Antibody variants against a DUF4325 domain-containing protein

The surface this antibody Fv covers spans strands, helices and connecting loops of a DUF4325 domain-containing protein from Gammaproteobacteria, mixing charged and hydrophobic side chains. All structures and binding outcomes here come from computation, not measurement.

Target: MKTKKLKNIVVTDFHPKPYGRYTTDGPGCELSSGEVFRDKVLAPALRDYDLVHVDLTGYNRYGRSFLDEAFGGLIRESGFNYQELKEKLTYDHESVKSILQVIDERIEAAERDRNS

Starting design: VH: EVQLVQSGAEVKKPGESLKISCKGSGYTFIRYAIGWVRQMPGKGLEWMGYILPYFGITRYSEKFKVQVTISADKSISTAYLQWSSLKASDTAMYYCARERHQMSSSSGMDVWGQGTLVTVSS VL: DIVMTQTPLSLSVTPGQPASISCRSSQSLVALDGNRFLHWYLQKPGQSPQLLIYEISNRASGVPDRFSGSGSGTDFTLKISRVEAEDVGVYYCMQSLENPLTFGQGTKVEIK

Predicted starting complex, target first:
């Protein structure tokens, strides 16, 4: 019998104030960007674990480009599809729900683009 | 069919403890947030908080944060709302509800339990 | 907390006539991706609330097309093009922009 492996990712442990889309976008983006978070933290966790939760609490001003690259980029760049993400990924923010809706929309948009 | 079935009505005295339940069926229980909503007699709806069942992550309205405990037992697809010491002012109808979106808690609650009436009187 | 204010608090409507309910938020519900943070619920007499309209204007499954939602920013409207006897109950708006989630006070709709 196989026990499901769980991962909880706290985004502010990755970076206290994440910003930028790509590692090359400007100073500090090699440590803060959506591309780095996706490639070094999120996509590896999704490959290695059965269920992954992303806690966005601790920072309220995530940019659209960070969220789009980190999450939409899972489909565009990391080889996932929407069905896999529905089965493996959840995300939450203690207070700012608009962040979650941005993530929802960017994942959905990436899936629509994959199918066109 | 997606359903949330709540435990039956309760009549309690002030100071007693209580744990009411909300059992989900017809869907993958652990993948959806379950929220709790209070409706005092003749009044509107108040969001109390929610749980993400698999990880046990809870968020509370500040108003209810120290008054109740939200929990879940994912092995039986059940969420709970619990008081350690009831007050007469806790008399209300309590609903559980499932968040519409599977990956996050951002899009409103689409499936509601039938409600549990809690009456607290001496 | 975001305060949601509904007007009117009570409506008495002749069957077949239109009805309109206003919901206003104490702060803008506009965010990075627009206005997807306002929902409407109906609580029929003796029943649980049910989702009627989600994300401003999308009808939930099974909701008749006589129901429509609109609005943006702080000002939102639910319209019923022709009120029927089964539409009686209390209508609530709810914002999902931030926790705590908050409902309007409710609008009771009755038939004359």
């Amino acid at each position: 019998m196989k026990t499901k492996k769980l991962k909880n990712i706290v985004v502010t442990d990755f970076h206290p104030k994440p910003y930028g889309r790509y590692t090359t976008d400007g100073p500090g983006c090699e440590l803060s960007s959506g591309e780095v978070f996706r490639d070094k933290v999120l996509a590896p966790a999704l490959r290695d674990y059965d269920l992954v939760h992303v806690d966005l609490t601790g920072y309220n001003r995530y940019g659209r480009s960070f969220l789009d690259e980190a999450f939409g980029g899972l489909i565009r760049e990391s080889g996932f599809n929407y069905q896999e993400l529905k089965e493996k990924l959840t995300y939450d923010h203690e207070s700012v729900k608009s962040i979650l809706q941005v993530i929802d929309e960017r994942i959905e948009a990436a899936e629509r683009d994959r199918n066109s | 069919e997606v359903q949330l079935v709540q435990s039956g009505a309760e009549v309690k005295k002030p100071g007693e403890s209580l744990k009411i339940s909300c059992k989900g069926s017809g869907y993958t229980f652990i993948r959806y947030a379950i929220g709790w909503v209070r409706q005092m007699p003749g009044k509107g709806l108040e969001w109390m908080g929610y749980i993400l069942p698999y990880f046990g992550i809870t968020r509370y309205s500040e108003k209810f944060k120290v008054q109740v405990t939200i929990s879940a037992d994912k092995s039986i697809s059940t969420a709970y709302l619990q008081w350690s010491s009831l007050k007469a002012s806790d008399t209300a109808m309590y609903y559980c509800a499932r968040e519409r979106h599977q990956m996050s808690s951002s899009s409103g609650m689409d499936v509601w339990g039938q409600g549990t009436l809690v009456t607290v009187s001496s | 907390d975001i305060v949601m204010t509904q007007t009117p608090l009570s409506l008495s409507v002749t069957p077949g006539q239109p009805a309109s309910i206003s919901c206003r938020s104490s702060q803008s519900l506009v965010a990075l991706d627009g206005n997807r943070f306002l929902h409407w619920y109906l609580q029929k007499p003796g029943q649980s609330p049910q989702l009627l309209i989600y994300e401003i204007s999308n009808r939930a499954s099974g909701v008749p097309d006589r129901f429509s939602g609109s609005g943006s920013g702080t000002d939102f409207t639910l319209k019923i093009s022709r009120v029927e006897a089964e539409d009686v109950g209390v209508y609530y708006c709810m914002q999902s922009l931030e926790n705590p989630l908050t409902f309007g006070q409710g609008t009771k709709v009755e038939i004359k």

Numbering runs sequentially along each chain. Binder residues are marked VH or VL, and unmarked residues are the target's. Each variant is built on and compared with the baseline, the best design so far.

What does VL A31->H do? It is predicted to improve binding and joins the baseline. In CDR-L1, alanine only grazes target S98, whereas histidine packs against it and forms a hydrogen bond, which probably explains the gain.

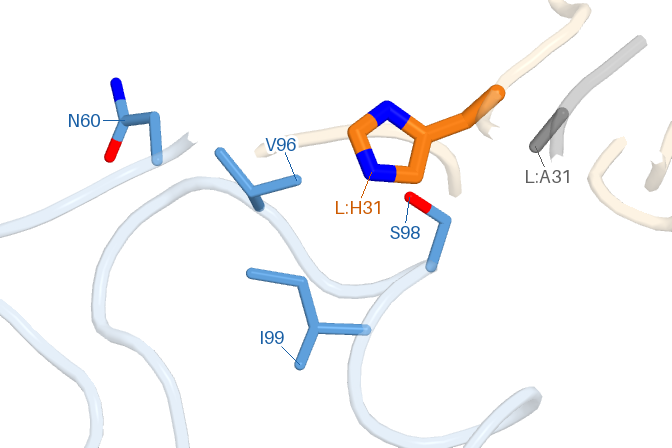
VL A31->H, with the old side chain gray, the new one orange, and target N60, V96, S98 and I99 blue. In every panel, a dashed line is a polar contact in that particular model; the text follows the consensus of the predictions, so the two can differ.

How does VH R100->Y/M103->A fare? Predicted affinity falls sharply. In the baseline's CDR-H3, the arginine forms a salt bridge with D104, and the methionine lies against Y82, L85, K86, Y91 and I107. The variant cannot be placed reliably, and either loss could be responsible.

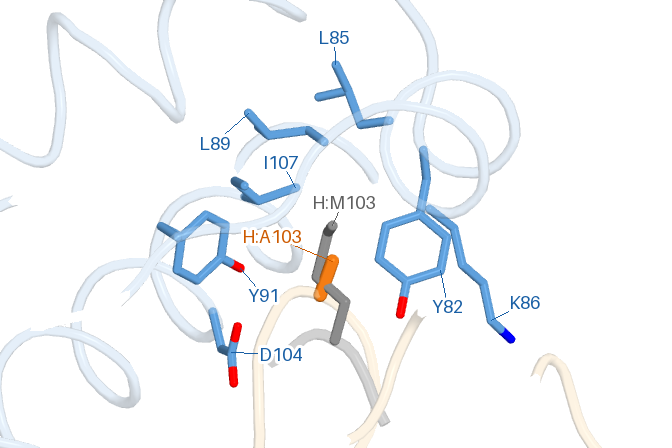
VH M103->A with target Y82, L85, K86, Y91 and I107.

What follows from VH R31->L/VL L97->S? The pair is predicted to impair binding severely. The arginine donates hydrogen bonds to the backbone of K86 and L89, which a leucine side chain cannot do, while VL L97 bonds backbone to backbone with K97. No dependable structure emerges, and the two effects cannot be separated.

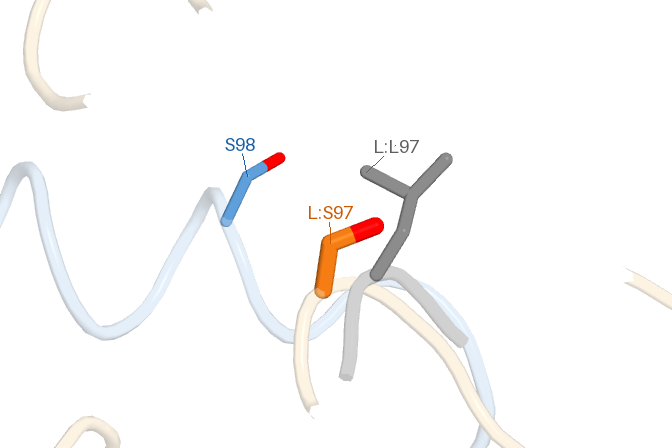
VL L97->S beside target S98.

And VH S105->P? The predicted effect is positive, and the edit is kept. Serine has no consistent contact here, while proline rests on D92 and L100. Its ring plausibly adds packing surface and stiffens CDR-H3. The gain comes despite losing the salt bridge between VH R100 and D104.

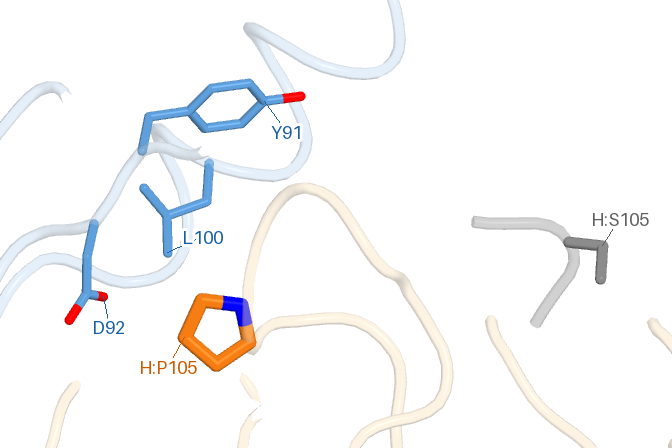
VH S105->P with target Y91, D92 and L100, the old binder laid onto the new pose.

What happens with VH M103->F? The variant is predicted to bind far more weakly. Methionine fits among Y82, L85, K86 and Y91, its backbone bonded to that of Y91. Phenylalanine yields no trustworthy pose, suggesting that this pocket suits a flexible chain better than a rigid ring.

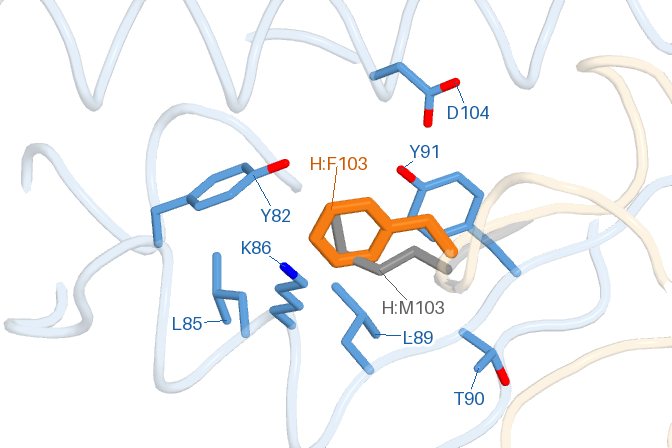
VH M103->F with target Y82, L85, K86 and Y91.

Does VH Q102->Y change anything? Predicted affinity falls, so glutamine stays. Both side chains lie against K86, and the contacts do not explain the difference.

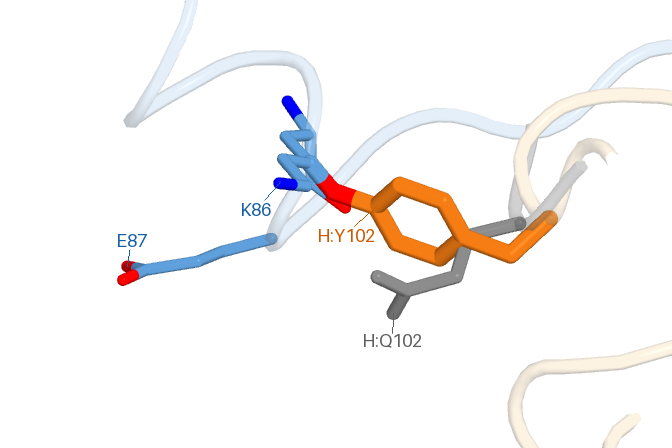
VH Q102->Y beside target K86 and E87.

How does VL L97->V compare? Predicted binding is about the same, and the baseline stands. Valine gives up leucine's packing against S98 but keeps the backbone hydrogen bonds to K97 and S98. This CDR-L3 position seems to work mainly through its backbone.

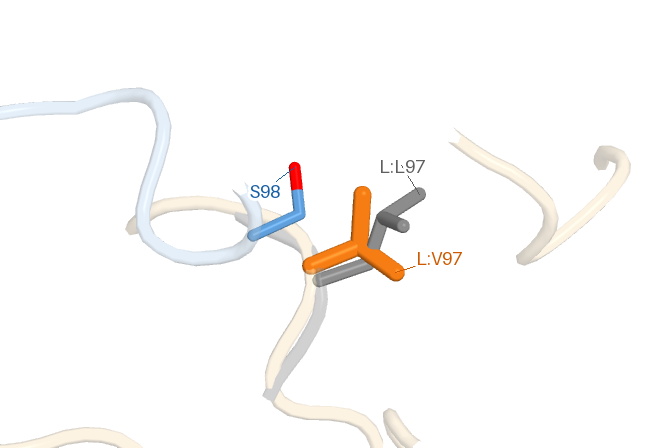
VL L97->V beside target S98.

What is the effect of VH S106->K? It is predicted to impair binding greatly. Serine touches L100 and makes a backbone hydrogen bond to Q101. Lysine packs against both and forms a salt bridge with D104, but VH H101 loses contact with D104, as does VL L32 with R64. Accommodating the long chain may cost more than the new contacts return.

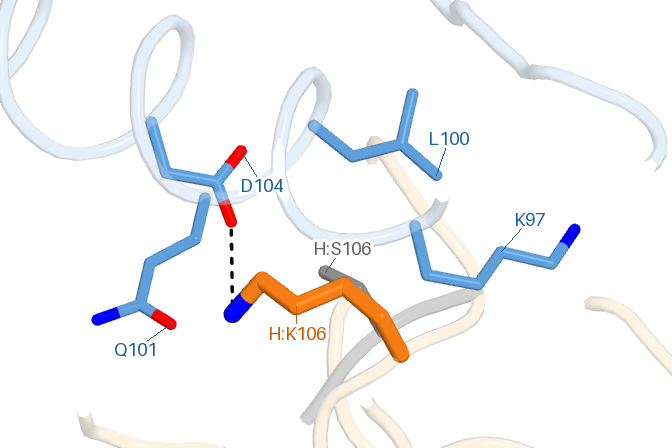
VH S106->K with target K97, L100, Q101 and D104.

What about VL N99->L? The predicted effect is negative. Asparagine hydrogen-bonds to the backbone of E94, and its own backbone pairs with that of S95. Leucine touches E94 and K97 but makes neither bond, so this target loop appears to prefer a polar partner.

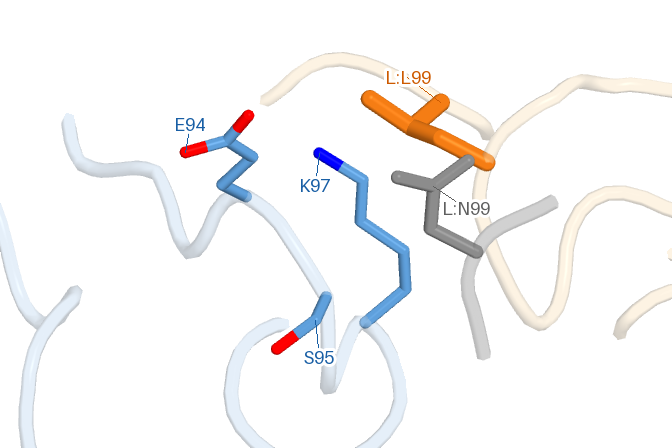
VL N99->L with target E94, S95 and K97.

How does the combination VH L52->H/VL N99->L behave? Predicted affinity falls steeply. The baseline has VH L52 against D92 and VL N99 bonded to E94 and S95, but the variant's placement is uncertain. Since VL N99->L alone costs less, the histidine probably adds to the harm.

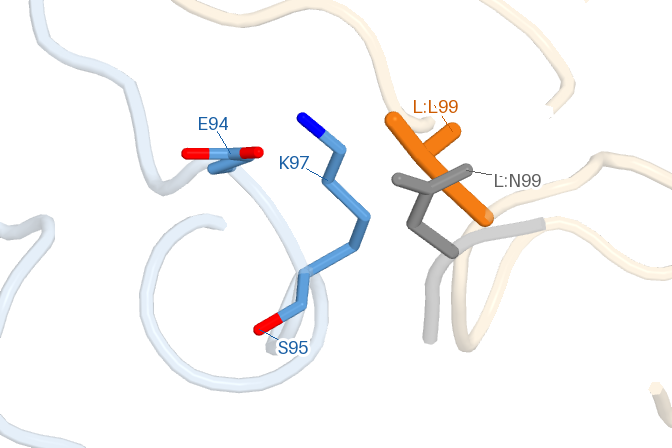
VL N99->L in the paired variant, with target E94, S95 and K97.

What does VH Q102->E bring? This variant is predicted to bind more weakly. Glutamate keeps the packing against K86 and adds a salt bridge to it, while VL contacts with R64 and Q101 disappear. The cause is unclear, but neither tyrosine nor glutamate matches glutamine here.

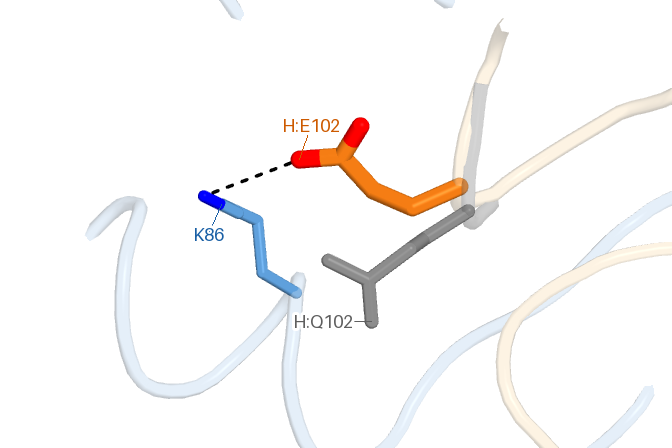
VH Q102->E beside target K86.

Where does VH A33->F/Y54->A lead? Predicted affinity rises, and both edits are carried forward. Phenylalanine in CDR-H1 reaches D92, where alanine has no stable contact. Removing the CDR-H2 tyrosine gives up packing against K4, L6 and L51, and VH L52 shifts from D92 to H53 and T90. The new arrangement may fit the strands better, though neither edit can be credited alone.

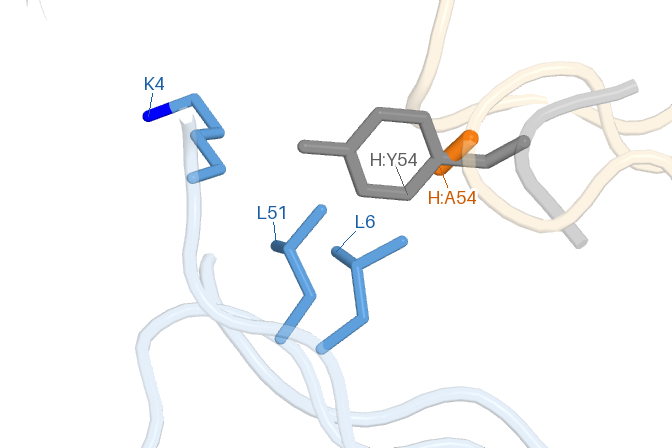
VH Y54->A with target K4, L6 and L51.

Does VH I30->M matter? Predicted affinity is essentially unchanged, so isoleucine remains. Both residues lie against K4, suggesting that either hydrophobic shape serves at this CDR-H1 position.

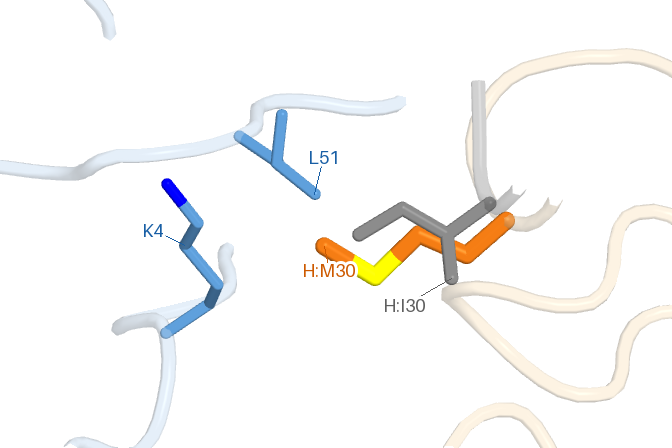
VH I30->M with target K4 and L51.

What comes of VH H101->N/M103->I? The predicted effect is strongly negative. Asparagine replaces histidine's packing against D104 with a hydrogen bond. Isoleucine keeps methionine's contacts with K86 and Y91 but misses Y82 and L85. A shorter, branched chain may underfill the pocket, although the edits are not tested separately.

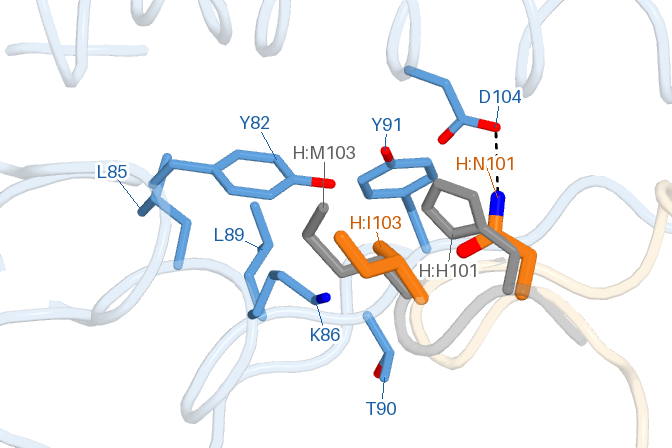
VH H101->N/M103->I with target Y82, L85, K86, Y91 and D104.

And VH H101->Q? Predicted binding stays about level, and histidine is retained. Histidine packs against D104, while glutamine only brushes D104 and E108, so that packing seems to contribute little.

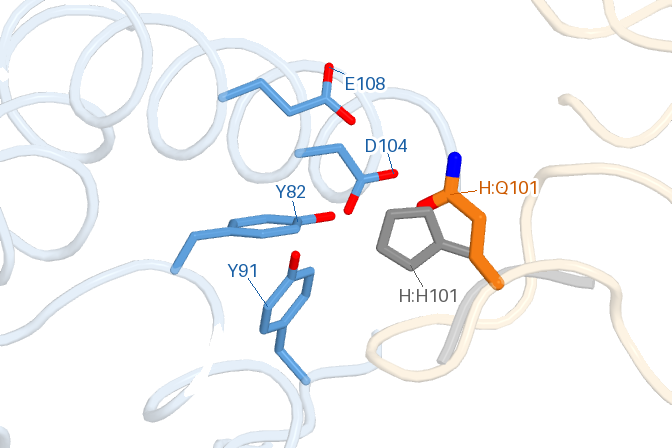
VH H101->Q with target Y82, Y91, D104 and E108.

How does VL G34->V fare? The variant is predicted to bind more tightly and becomes the baseline. Glycine makes no lasting contact from CDR-L1, whereas valine meets V102 and E105 on a target helix. Added nonpolar packing is the likely benefit.

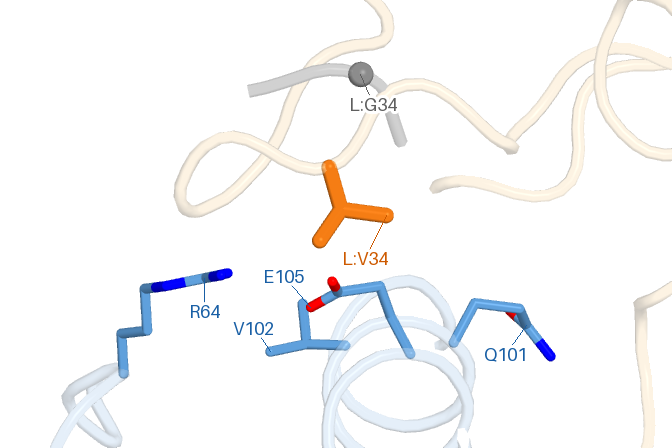
VL G34->V with target R64, Q101, V102 and E105.

What does VL S96->R do? Predicted affinity falls a long way, and the edit is dropped. Serine in CDR-L3 only skims K97, S98 and Q101. Arginine hydrogen-bonds to Q101, but VH L52 parts from T90 and VH H101 from D104. Its bulk, or its charge near K97, may unsettle the interface.

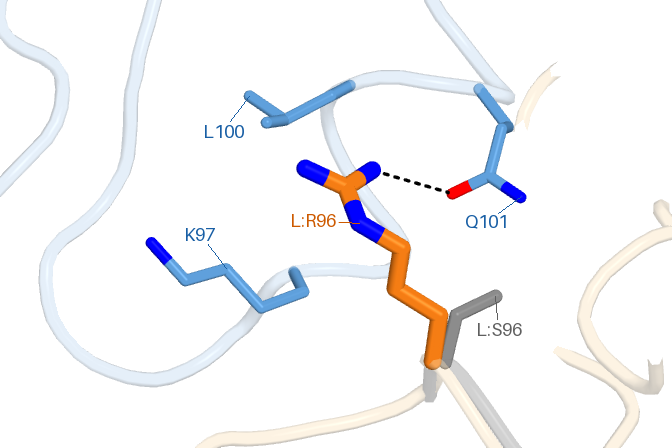
VL S96->R with target K97, L100 and Q101.

The best design overall carries VH A33->F/Y54->A/S105->P and VL A31->H/G34->V. It is predicted to bind far more tightly than the start, and its interface is modelled with confidence.

Final design: VH: EVQLVQSGAEVKKPGESLKISCKGSGYTFIRYFIGWVRQMPGKGLEWMGYILPAFGITRYSEKFKVQVTISADKSISTAYLQWSSLKASDTAMYYCARERHQMSPSSGMDVWGQGTLVTVSS VL: DIVMTQTPLSLSVTPGQPASISCRSSQSLVHLDVNRFLHWYLQKPGQSPQLLIYEISNRASGVPDRFSGSGSGTDFTLKISRVEAEDVGVYYCMQSLENPLTFGQGTKVEIK

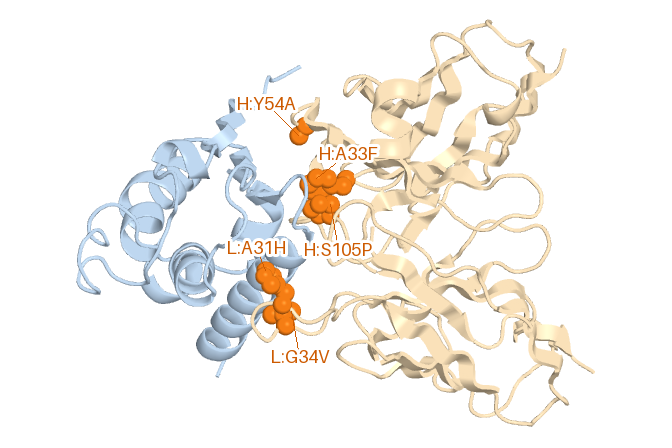
The whole final complex, with the target pale blue, the binder pale orange and side chains that differ from the start as orange spheres.

Against this target, the predictions favor methionine at VH 103, reaching among Y82, L85, K86, L89, Y91 and I107, and proline at VH 105 against D92 and L100. Along the strands, hydrophobic VH L52, VH F55 and VH I57 gather around H53, while VH Y50 hydrogen-bonds to D92 and VH R59 pairs with D55 and D92. Phenylalanine at VH 33 and alanine at VH 54 are favored as a pair.

From VL, the predictions favor histidine at VL 31 facing S98, valine at VL 34 facing V102, and asparagine at VL 99 bonding to the backbone of E94. Leucine or valine at VL 97 preserves the backbone pairing with K97 and S98.

The predictions disfavor replacing VH M103, exchanging VH Q102 for tyrosine or glutamate, and putting long, positive side chains in place of the serines at VH 106 and VL 96, even when they add a salt bridge or hydrogen bond.